The starting design was a 121-residue nanobody modelled against an LtfC/p132/Gp6 beta-sandwich domain-containing protein from an unclassified Caudoviricetes virus. It sat with its CDR3 loop running alongside a strand of the target and its CDR2 loop resting nearby. All structures and binding effects described here were inferred by computation, and none was measured.

The target sequence was: MTTPITFGNKPLKATMYLSQDADFIHDIEPKSDAFPAGMEAWFDILSVSGTVLATWPGVVTSNKITWNVQFDAADGVNSVAGASRFRLYMRLDEDPTQEYLWYSGSIKWEQ

The starting nanobody sequence was: EVQLVESGGGLVQPGRSLTLSCAASGFTGGTYSMTWYRQAPGKQRELVAFIFGGITYYADSVKGRFTISRDNAKNSIYLQMNSLRPEDTALYYCAARKGRGASLRATPDYWGQGTQVTVSS

Predicted starting complex, target first:
């Protein structure tokens, strides 16, 4: 079998960079005209064992999704020190019928 | 049942300050974002300020003048409005949406009845 059948949506891969005592500030822009109305996106920040240490919601506008996660907030960057992976989820409607894993990848700690 | 009750509106002179309050009750399961909207006569309702966990967002027209905050003990949010201008005159609404992320264009699930702010000399 040279081209196996796959099921489900494979998430895109990315690397998240975090630094202790520094905020996580990031924007994602749409590839097309606008993000759909009602779209939500959030990061789950995971430990080595796969435990969700924090969930970081993005603020979605028509032209970007913005994160500004303060390092010293209770659920901020310092609170997830040692986290190894992330998952970025999205949802396209107001009713929680479908949540998609959009991106996943590793966390690299700078310094 | 979720209920949102705004208070603190009134008539103020330009350059003065005003604090709006929104008392929330009846939140069940999960997390809620909360938003202040405003609607001036003849205009579309617009987002003013948003809070979800430790995350805040402000419309460009109010950034630097308005501050949204949350009091977990009272289950309330506030809008501190400084340096008020006549164009800030509007009916201000508190709104809430159950969700795990924030969508600034999505229709909130719950709305208060609004509190009038009038800025006039």
């Amino acid at each position: 079998m040279t081209t196996p059948i796959t099921f489900g949506n494979k998430p895109l891969k990315a690397t998240m960079y975090l630094s202790q005592d520094a905020d996580f500030i990031h924007d994602i822009e749409p590839k097309s005209d606008a993000f759909p109305a009602g779209m939500e996106a959030w990061f789950d920040i995971l430990s080595v064992s796969g435990t969700v240490l924090a969930t970081w919601p993005g603020v979605v506008t028509s032209n970007k999704i913005t994160w500004n996660v303060q390092f010293d907030a209770a659920d901020g960057v310092n609170s997830v020190a040692g986290a190894s992976r992330f998952r970025l989820y999205m949802r396209l409607d107001e009713d929680p019928t479908q949540e998609y894993l959009w991106y996943s990848g590793s966390i690299k700690w700078e310094q | 049942e979720v209920q949102l009750v705004e208070s603190g509106g009134g008539l103020v002179q330009p350059g003065r300050s005003l604090t709006l309050s929104c008392a929330a009750s009846g939140f069940t399961g999960g997390t809620y974002s909360m938003t202040w909207y405003r609607q001036a006569p003849g205009k579309q309702r617009e987002l003013v300020a948003f809070i979800f966990g430790g995350i805040t967002y402000y419309a460009d027209s109010v950034k630097g003048r308005f501050t949204i905050s949350r009091d977990n003990a009272k289950n309330s949010i506030y809008l501190q409005m400084n340096s008020l201008r006549p164009e800030d005159t509007a009916l201000y609404y508190c709104a809430a949406r159950k969700g795990r992320g924030a969508s600034l264009r999505a229709t909130p699930d719950y709305w208060g009845q609004g509190t009038q702010v009038t800025v006039s000399s």

Residues were numbered sequentially along each chain, without an antibody numbering scheme. In CDR3, the backbone of Ala102 hydrogen-bonded to that of target Gly58 and Val60. Binder Leu104 also paired with Val60, and both binder residues lay against target Val59. Binder Arg97 formed a salt bridge with target Glu40, while binder Arg100 bonded to Glu40 through its backbone, leaned on target Trp42 and paired with target Asp44. Binder Ser103 and Arg105 met the target loop spanning Phe35 to Met39, and Phe52 and Ile55 of CDR2 covered target Pro57. Each trial changed one binder residue in the best design so far, called the template.

The first trial changed arginine 105 to aspartate, and the predicted effect was stronger binding. The arginine had hydrogen-bonded to the backbone of target Phe35 and Pro36 and touched target Ala37 and Ser62. Aspartate kept only the contact with Ala37, but binder Arg97 gained a hydrogen bond to the backbone of target Gly38. A short polar side chain may have let CDR3 settle better against this loop. The variant became the template.

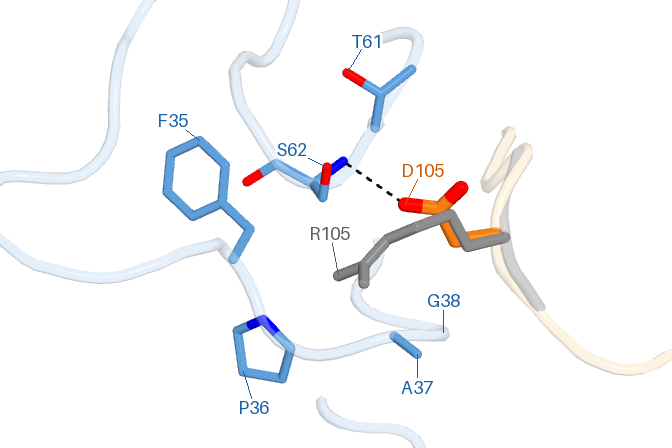
Arginine 105 (gray) to aspartate (orange) is shown with target Phe35, Pro36, Ala37, Gly38 and Ser62 (blue). Each close-up shows one of several predicted models, with close polar atoms joined by dashes; the text goes by what most predictions agree on, which may be fewer bonds.

After a change of phenylalanine 52 to tyrosine, binding was predicted to be reduced. Either ring rested on target Pro57, and the variant even relieved a close approach of like charges between binder Arg97 and target Arg91. The contacts did not explain the loss, and phenylalanine stayed.

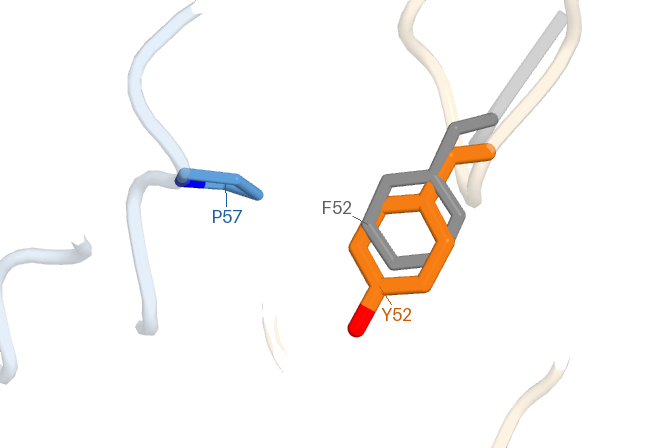
Phenylalanine 52 to tyrosine is shown beside target Pro57.

For modelled binding, glycine 99 to proline was severely detrimental. This CDR3 glycine had only grazed target Glu40 and Arg91, yet the variant could not be placed reliably on the target. Glycine permits backbone angles that other residues disfavor, so its value may have lain in shaping the loop.

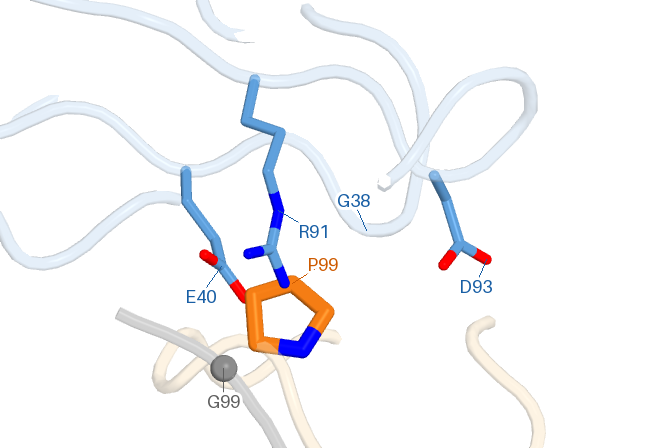
Glycine 99 to proline is overlaid on the template's pose, near target Gly38, Glu40, Arg91 and Asp93.

The glycine 101 to lysine variant fell far short of the template in predicted binding. The glycine backbone had hydrogen-bonded to target Glu40, whereas lysine yielded no dependable arrangement of the complex. Although a positive charge might seem suited to a nearby glutamate, there was probably too little room for a long side chain.

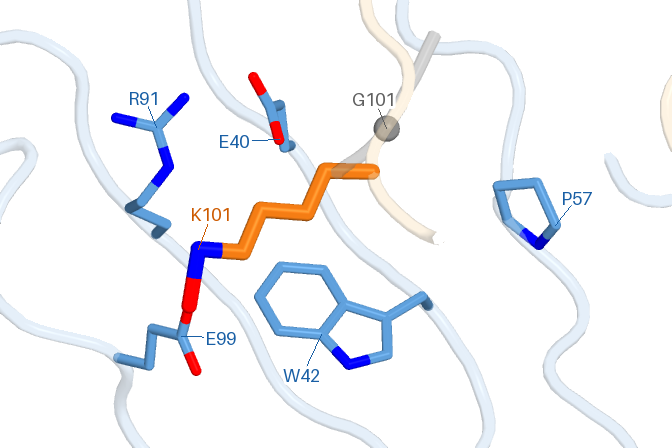
Glycine 101 to lysine appears among target Glu40, Trp42, Pro57, Arg91 and Glu99.

As for arginine 100 to methionine, the nanobody was computed to bind far more loosely. In the template, this arginine lay on target Trp42 and bonded through its backbone to target Glu40, and its salt bridge was now with target Glu99. With methionine, the binding mode became uncertain. Methionine offered a long, flexible chain without a charge, which suggested that packing alone was insufficient here.

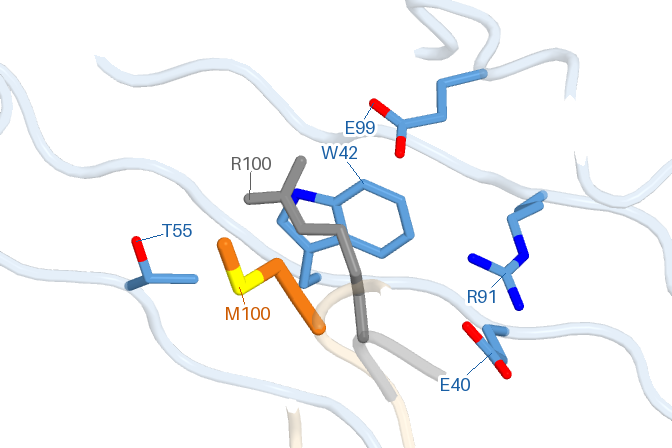
Arginine 100 to methionine is drawn with target Glu40, Trp42, Thr55, Arg91 and Glu99.

Were aspartate 105 to leucine adopted, the target was expected to be held far more weakly. Aspartate had rested against target Ala37, but the leucine variant found no convincing position. The two side chains branch alike, so the likelier problem was a hydrophobic group beside the polar backbone of the target loop. The template kept aspartate.

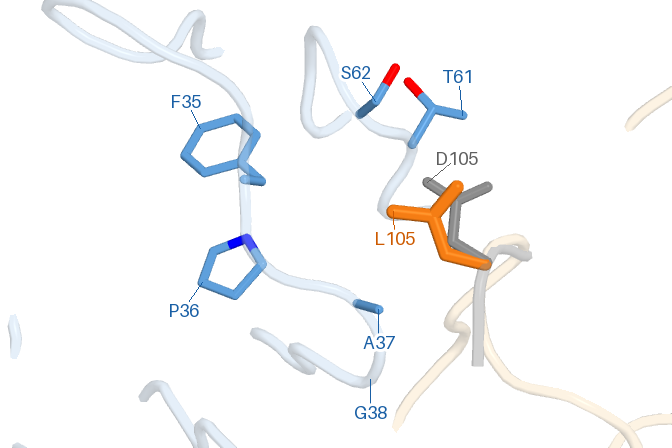
Aspartate 105 to leucine is shown near target Phe35, Pro36, Ala37, Gly38 and Ser62.

The computed effect of glycine 99 to aspartate was much weaker binding. Where glycine had brushed target Glu40 and Arg91, no trustworthy complex emerged with aspartate. Repulsion from Glu40 was possible, but the similar result with uncharged proline pointed more toward a need for glycine's small size or flexibility.

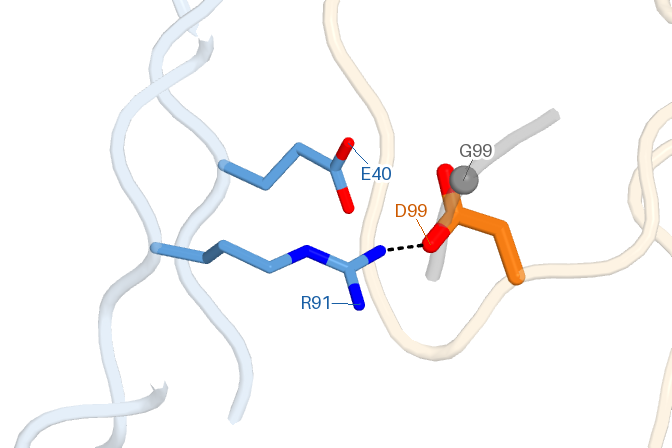
Glycine 99 to aspartate appears beside target Glu40 and Arg91.

Following leucine 104 to aspartate, predicted binding declined. Leucine had packed against target Val59 and Thr61. Aspartate retained the Thr61 contact and the backbone pairing with target Val60, but lost Val59. The nanobody shifted, and its Arg97 and Ser103 lost their contacts with target Gly38. A carboxylate was probably ill suited to this partly hydrophobic face of the strand.

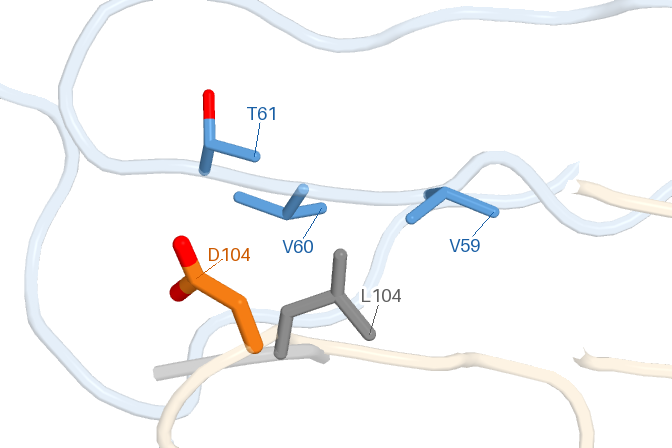
Leucine 104 to aspartate is drawn against target Val59, Val60 and Thr61.

Alanine 102 to threonine was detrimental to computed binding. Alanine had lain on target Val59 and paired with the backbone of target Val60, whereas threonine made only glancing contacts. The hydrogen bonds from binder Arg97 to target Gly38 and from binder Arg100 to target Glu40 also disappeared, and CDR2 repacked. The larger side chain may have held CDR3 away from the strand.

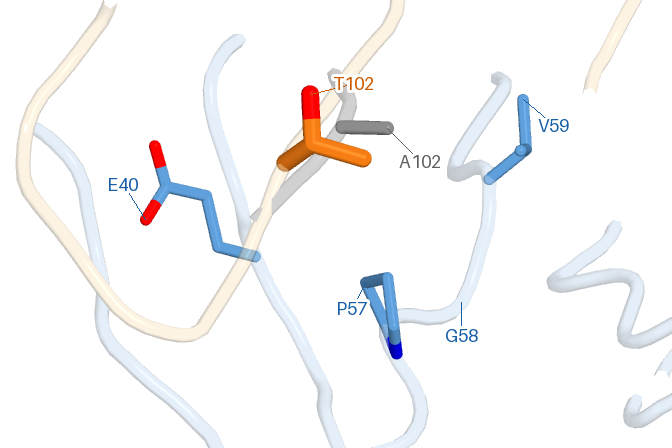
Alanine 102 to threonine is shown with target Glu40, Pro57, Gly58 and Val59.

The alanine 106 to glycine variant outperformed the template in predicted binding. Both residues scarcely reached target Gly38, but binder Arg100 gained packing against target Glu99. Removing the methyl group perhaps allowed CDR3 to relax, although the local contacts offered no direct explanation. This change was carried forward alongside Asp105.

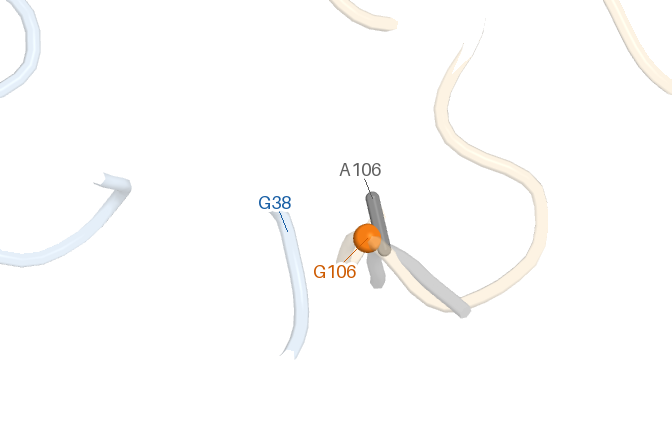
Alanine 106 to glycine appears next to target Gly38.

With leucine 104 to valine, the nanobody was predicted to bind far more tightly. Valine preserved the backbone bond to target Val60 and the packing on target Thr61, while giving up leucine's contact with target Val59. Binder Phe50 and Phe52 now reached Val59, and at target Pro57, Thr31 of CDR1 gained a contact as binder Ile55 lost one. Aspartate had also vacated Val59, so making room could not be the whole explanation. Valine probably suited the site by being at once compact, hydrophobic and favorable to strand geometry. It joined the template.

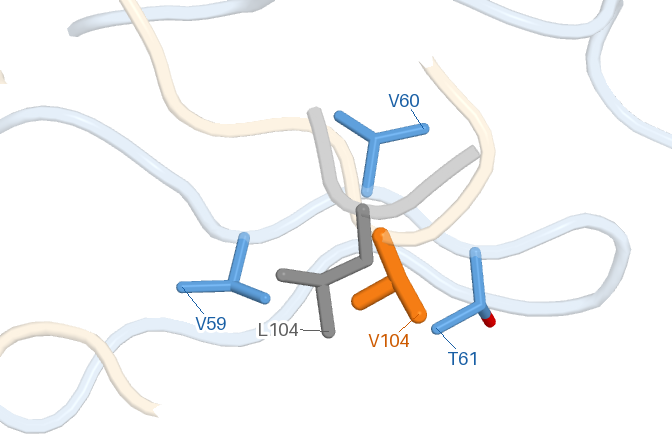
Leucine 104 to valine is shown against target Val59, Val60 and Thr61.

If alanine 102 to phenylalanine were adopted, the modelled hold on the target would be far weaker. Phenylalanine still touched target Val59 and paired with target Val60, but lacked the backbone bond that alanine made to target Gly58 in this template. Binder Thr31 left target Pro57, and binder Phe50 and Phe52 exchanged Val59 for other partners. The bulky ring appeared to be accommodated at the expense of the surrounding packing.

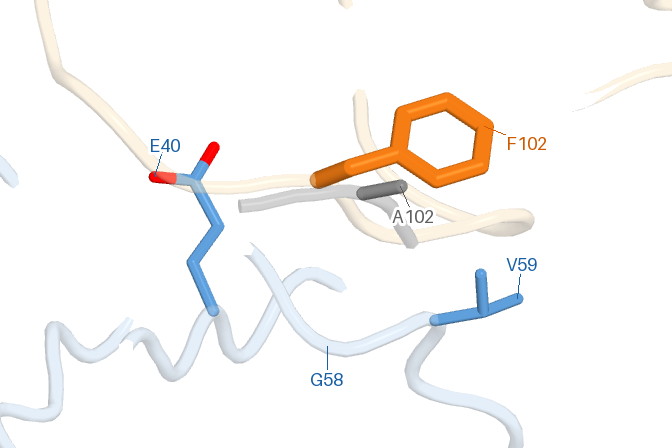
Alanine 102 to phenylalanine is drawn with target Glu40, Gly58 and Val59.

The expected effect of glycine 99 to glutamine was a large loss of binding. Like glycine, glutamine hardly engaged target Glu40 and Arg91. Binder Ser103 gained a hydrogen bond to the backbone of target Met39, but binder Thr31 lost target Pro57, and binder Phe50 and Phe52 lost target Val59. Rigid, charged and neutral polar replacements had all fared badly, strengthening the inference that the loop's shape depended on glycine.

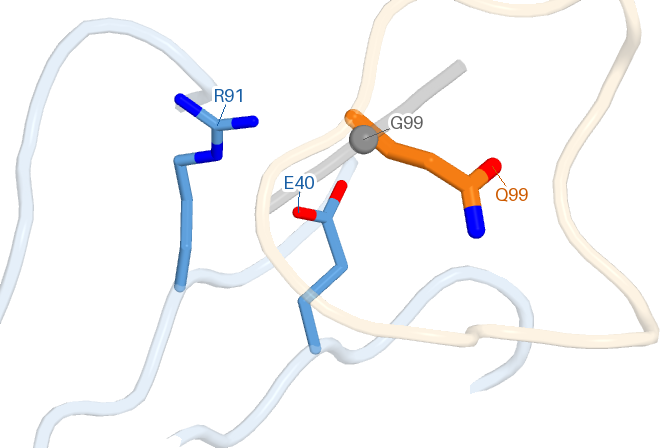
Glycine 99 to glutamine is shown near target Glu40 and Arg91.

After arginine 97 to tyrosine, computed binding was sharply reduced. Arginine had formed salt bridges with target Glu40 and Asp93 and a hydrogen bond to the backbone of target Gly38. Tyrosine merely rested on Glu40, and the nanobody moved, taking its Phe52 and Ile55 off target Val59. An aromatic ring seemingly could not replace a positive charge at this acidic patch.

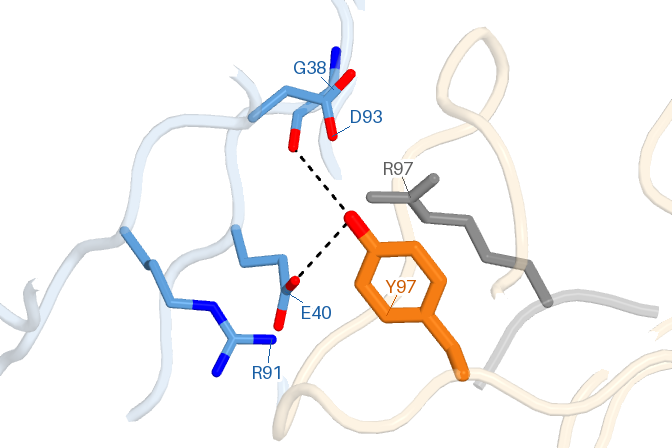
Arginine 97 to tyrosine appears among target Gly38, Glu40, Arg91 and Asp93.

For predicted binding, arginine 97 to asparagine was highly detrimental. The salt bridges and the bond to target Gly38 gave way to faint contact with target Glu40 and Arg91. The nanobody again shifted, and its Thr31 and Phe52 parted from target Pro57. Together with the tyrosine result, this suggested that hydrogen-bonding capacity was not enough without arginine's charge and reach.

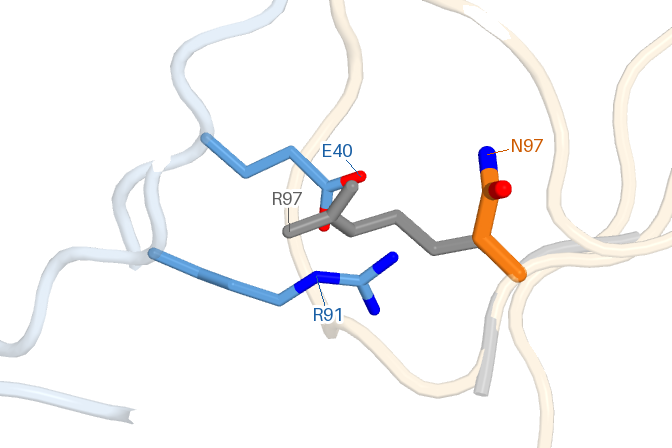
Arginine 97 to asparagine is shown with target Glu40 and Arg91, with the template overlaid on the variant's pose.

The alanine 102 to tyrosine variant greatly underperformed the template in modelled binding. Tyrosine preserved alanine's backbone bonds to target Gly58 and Val60 and its contact with target Val59. As with phenylalanine, however, binder Thr31 lost target Pro57, and binder Phe50 and Phe52 lost Val59. A new backbone hydrogen bond from binder Gly54 to target Asp75 apparently did not compensate. Bulk here seemed to disturb the wider interface even when strand pairing survived.

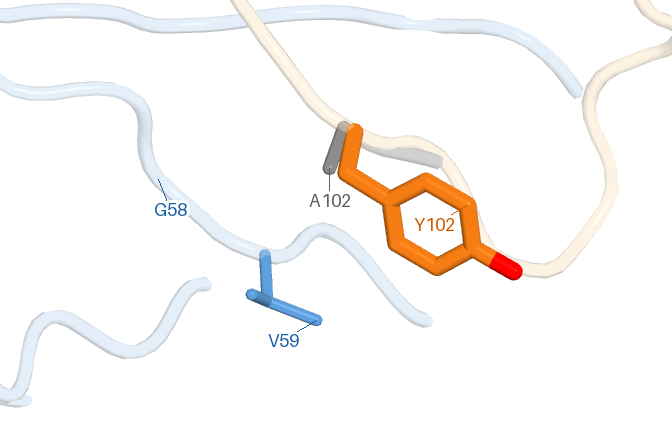
Alanine 102 to tyrosine is drawn beside target Gly58 and Val59.

The best design overall combined arginine 105 to aspartate, alanine 106 to glycine and leucine 104 to valine. It was predicted to bind far better than the starting design, and its interface was modelled with confidence.

Its sequence was: EVQLVESGGGLVQPGRSLTLSCAASGFTGGTYSMTWYRQAPGKQRELVAFIFGGITYYADSVKGRFTISRDNAKNSIYLQMNSLRPEDTALYYCAARKGRGASVDGTPDYWGQGTQVTVSS

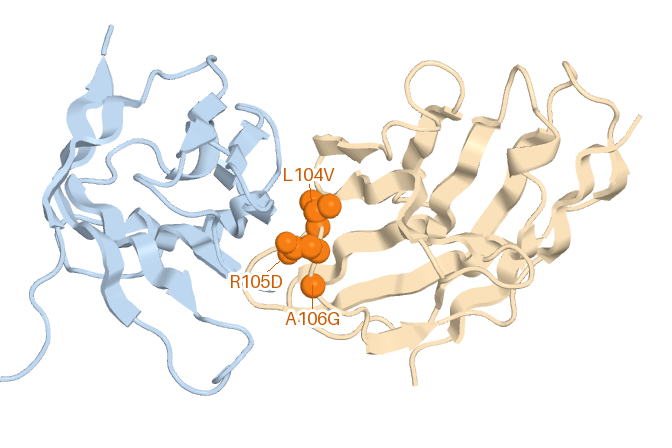
The whole final complex is shown with the target in pale blue, the binder in pale orange and the side chains that differ from the start as orange spheres.

Taken together, the predictions favored a binder whose CDR3 paired backbone to backbone with target Gly58 and Val60, using a small alanine at position 102 and a compact, hydrophobic valine at 104. They favored long, positive side chains nearby, with binder Arg97 bridging target Glu40 and Asp93, and binder Arg100 lying on target Trp42 and Arg91 while pairing with target Glu99. Glycine was preferred at binder positions 99, 101 and 106, and aspartate at 105, where it touched target Ala37 and bonded to the backbone of target Gly38. Around this loop, binder Thr31, Phe50, Phe52, Ile55 and Tyr57 supplied largely hydrophobic packing centred on target Pro57 and Val59. The predictions disfavored uncharged replacements for Arg97 or Arg100, side chains at 99 or 101, added bulk at 102, a carboxylate at 104, leucine at 105 and tyrosine at 52.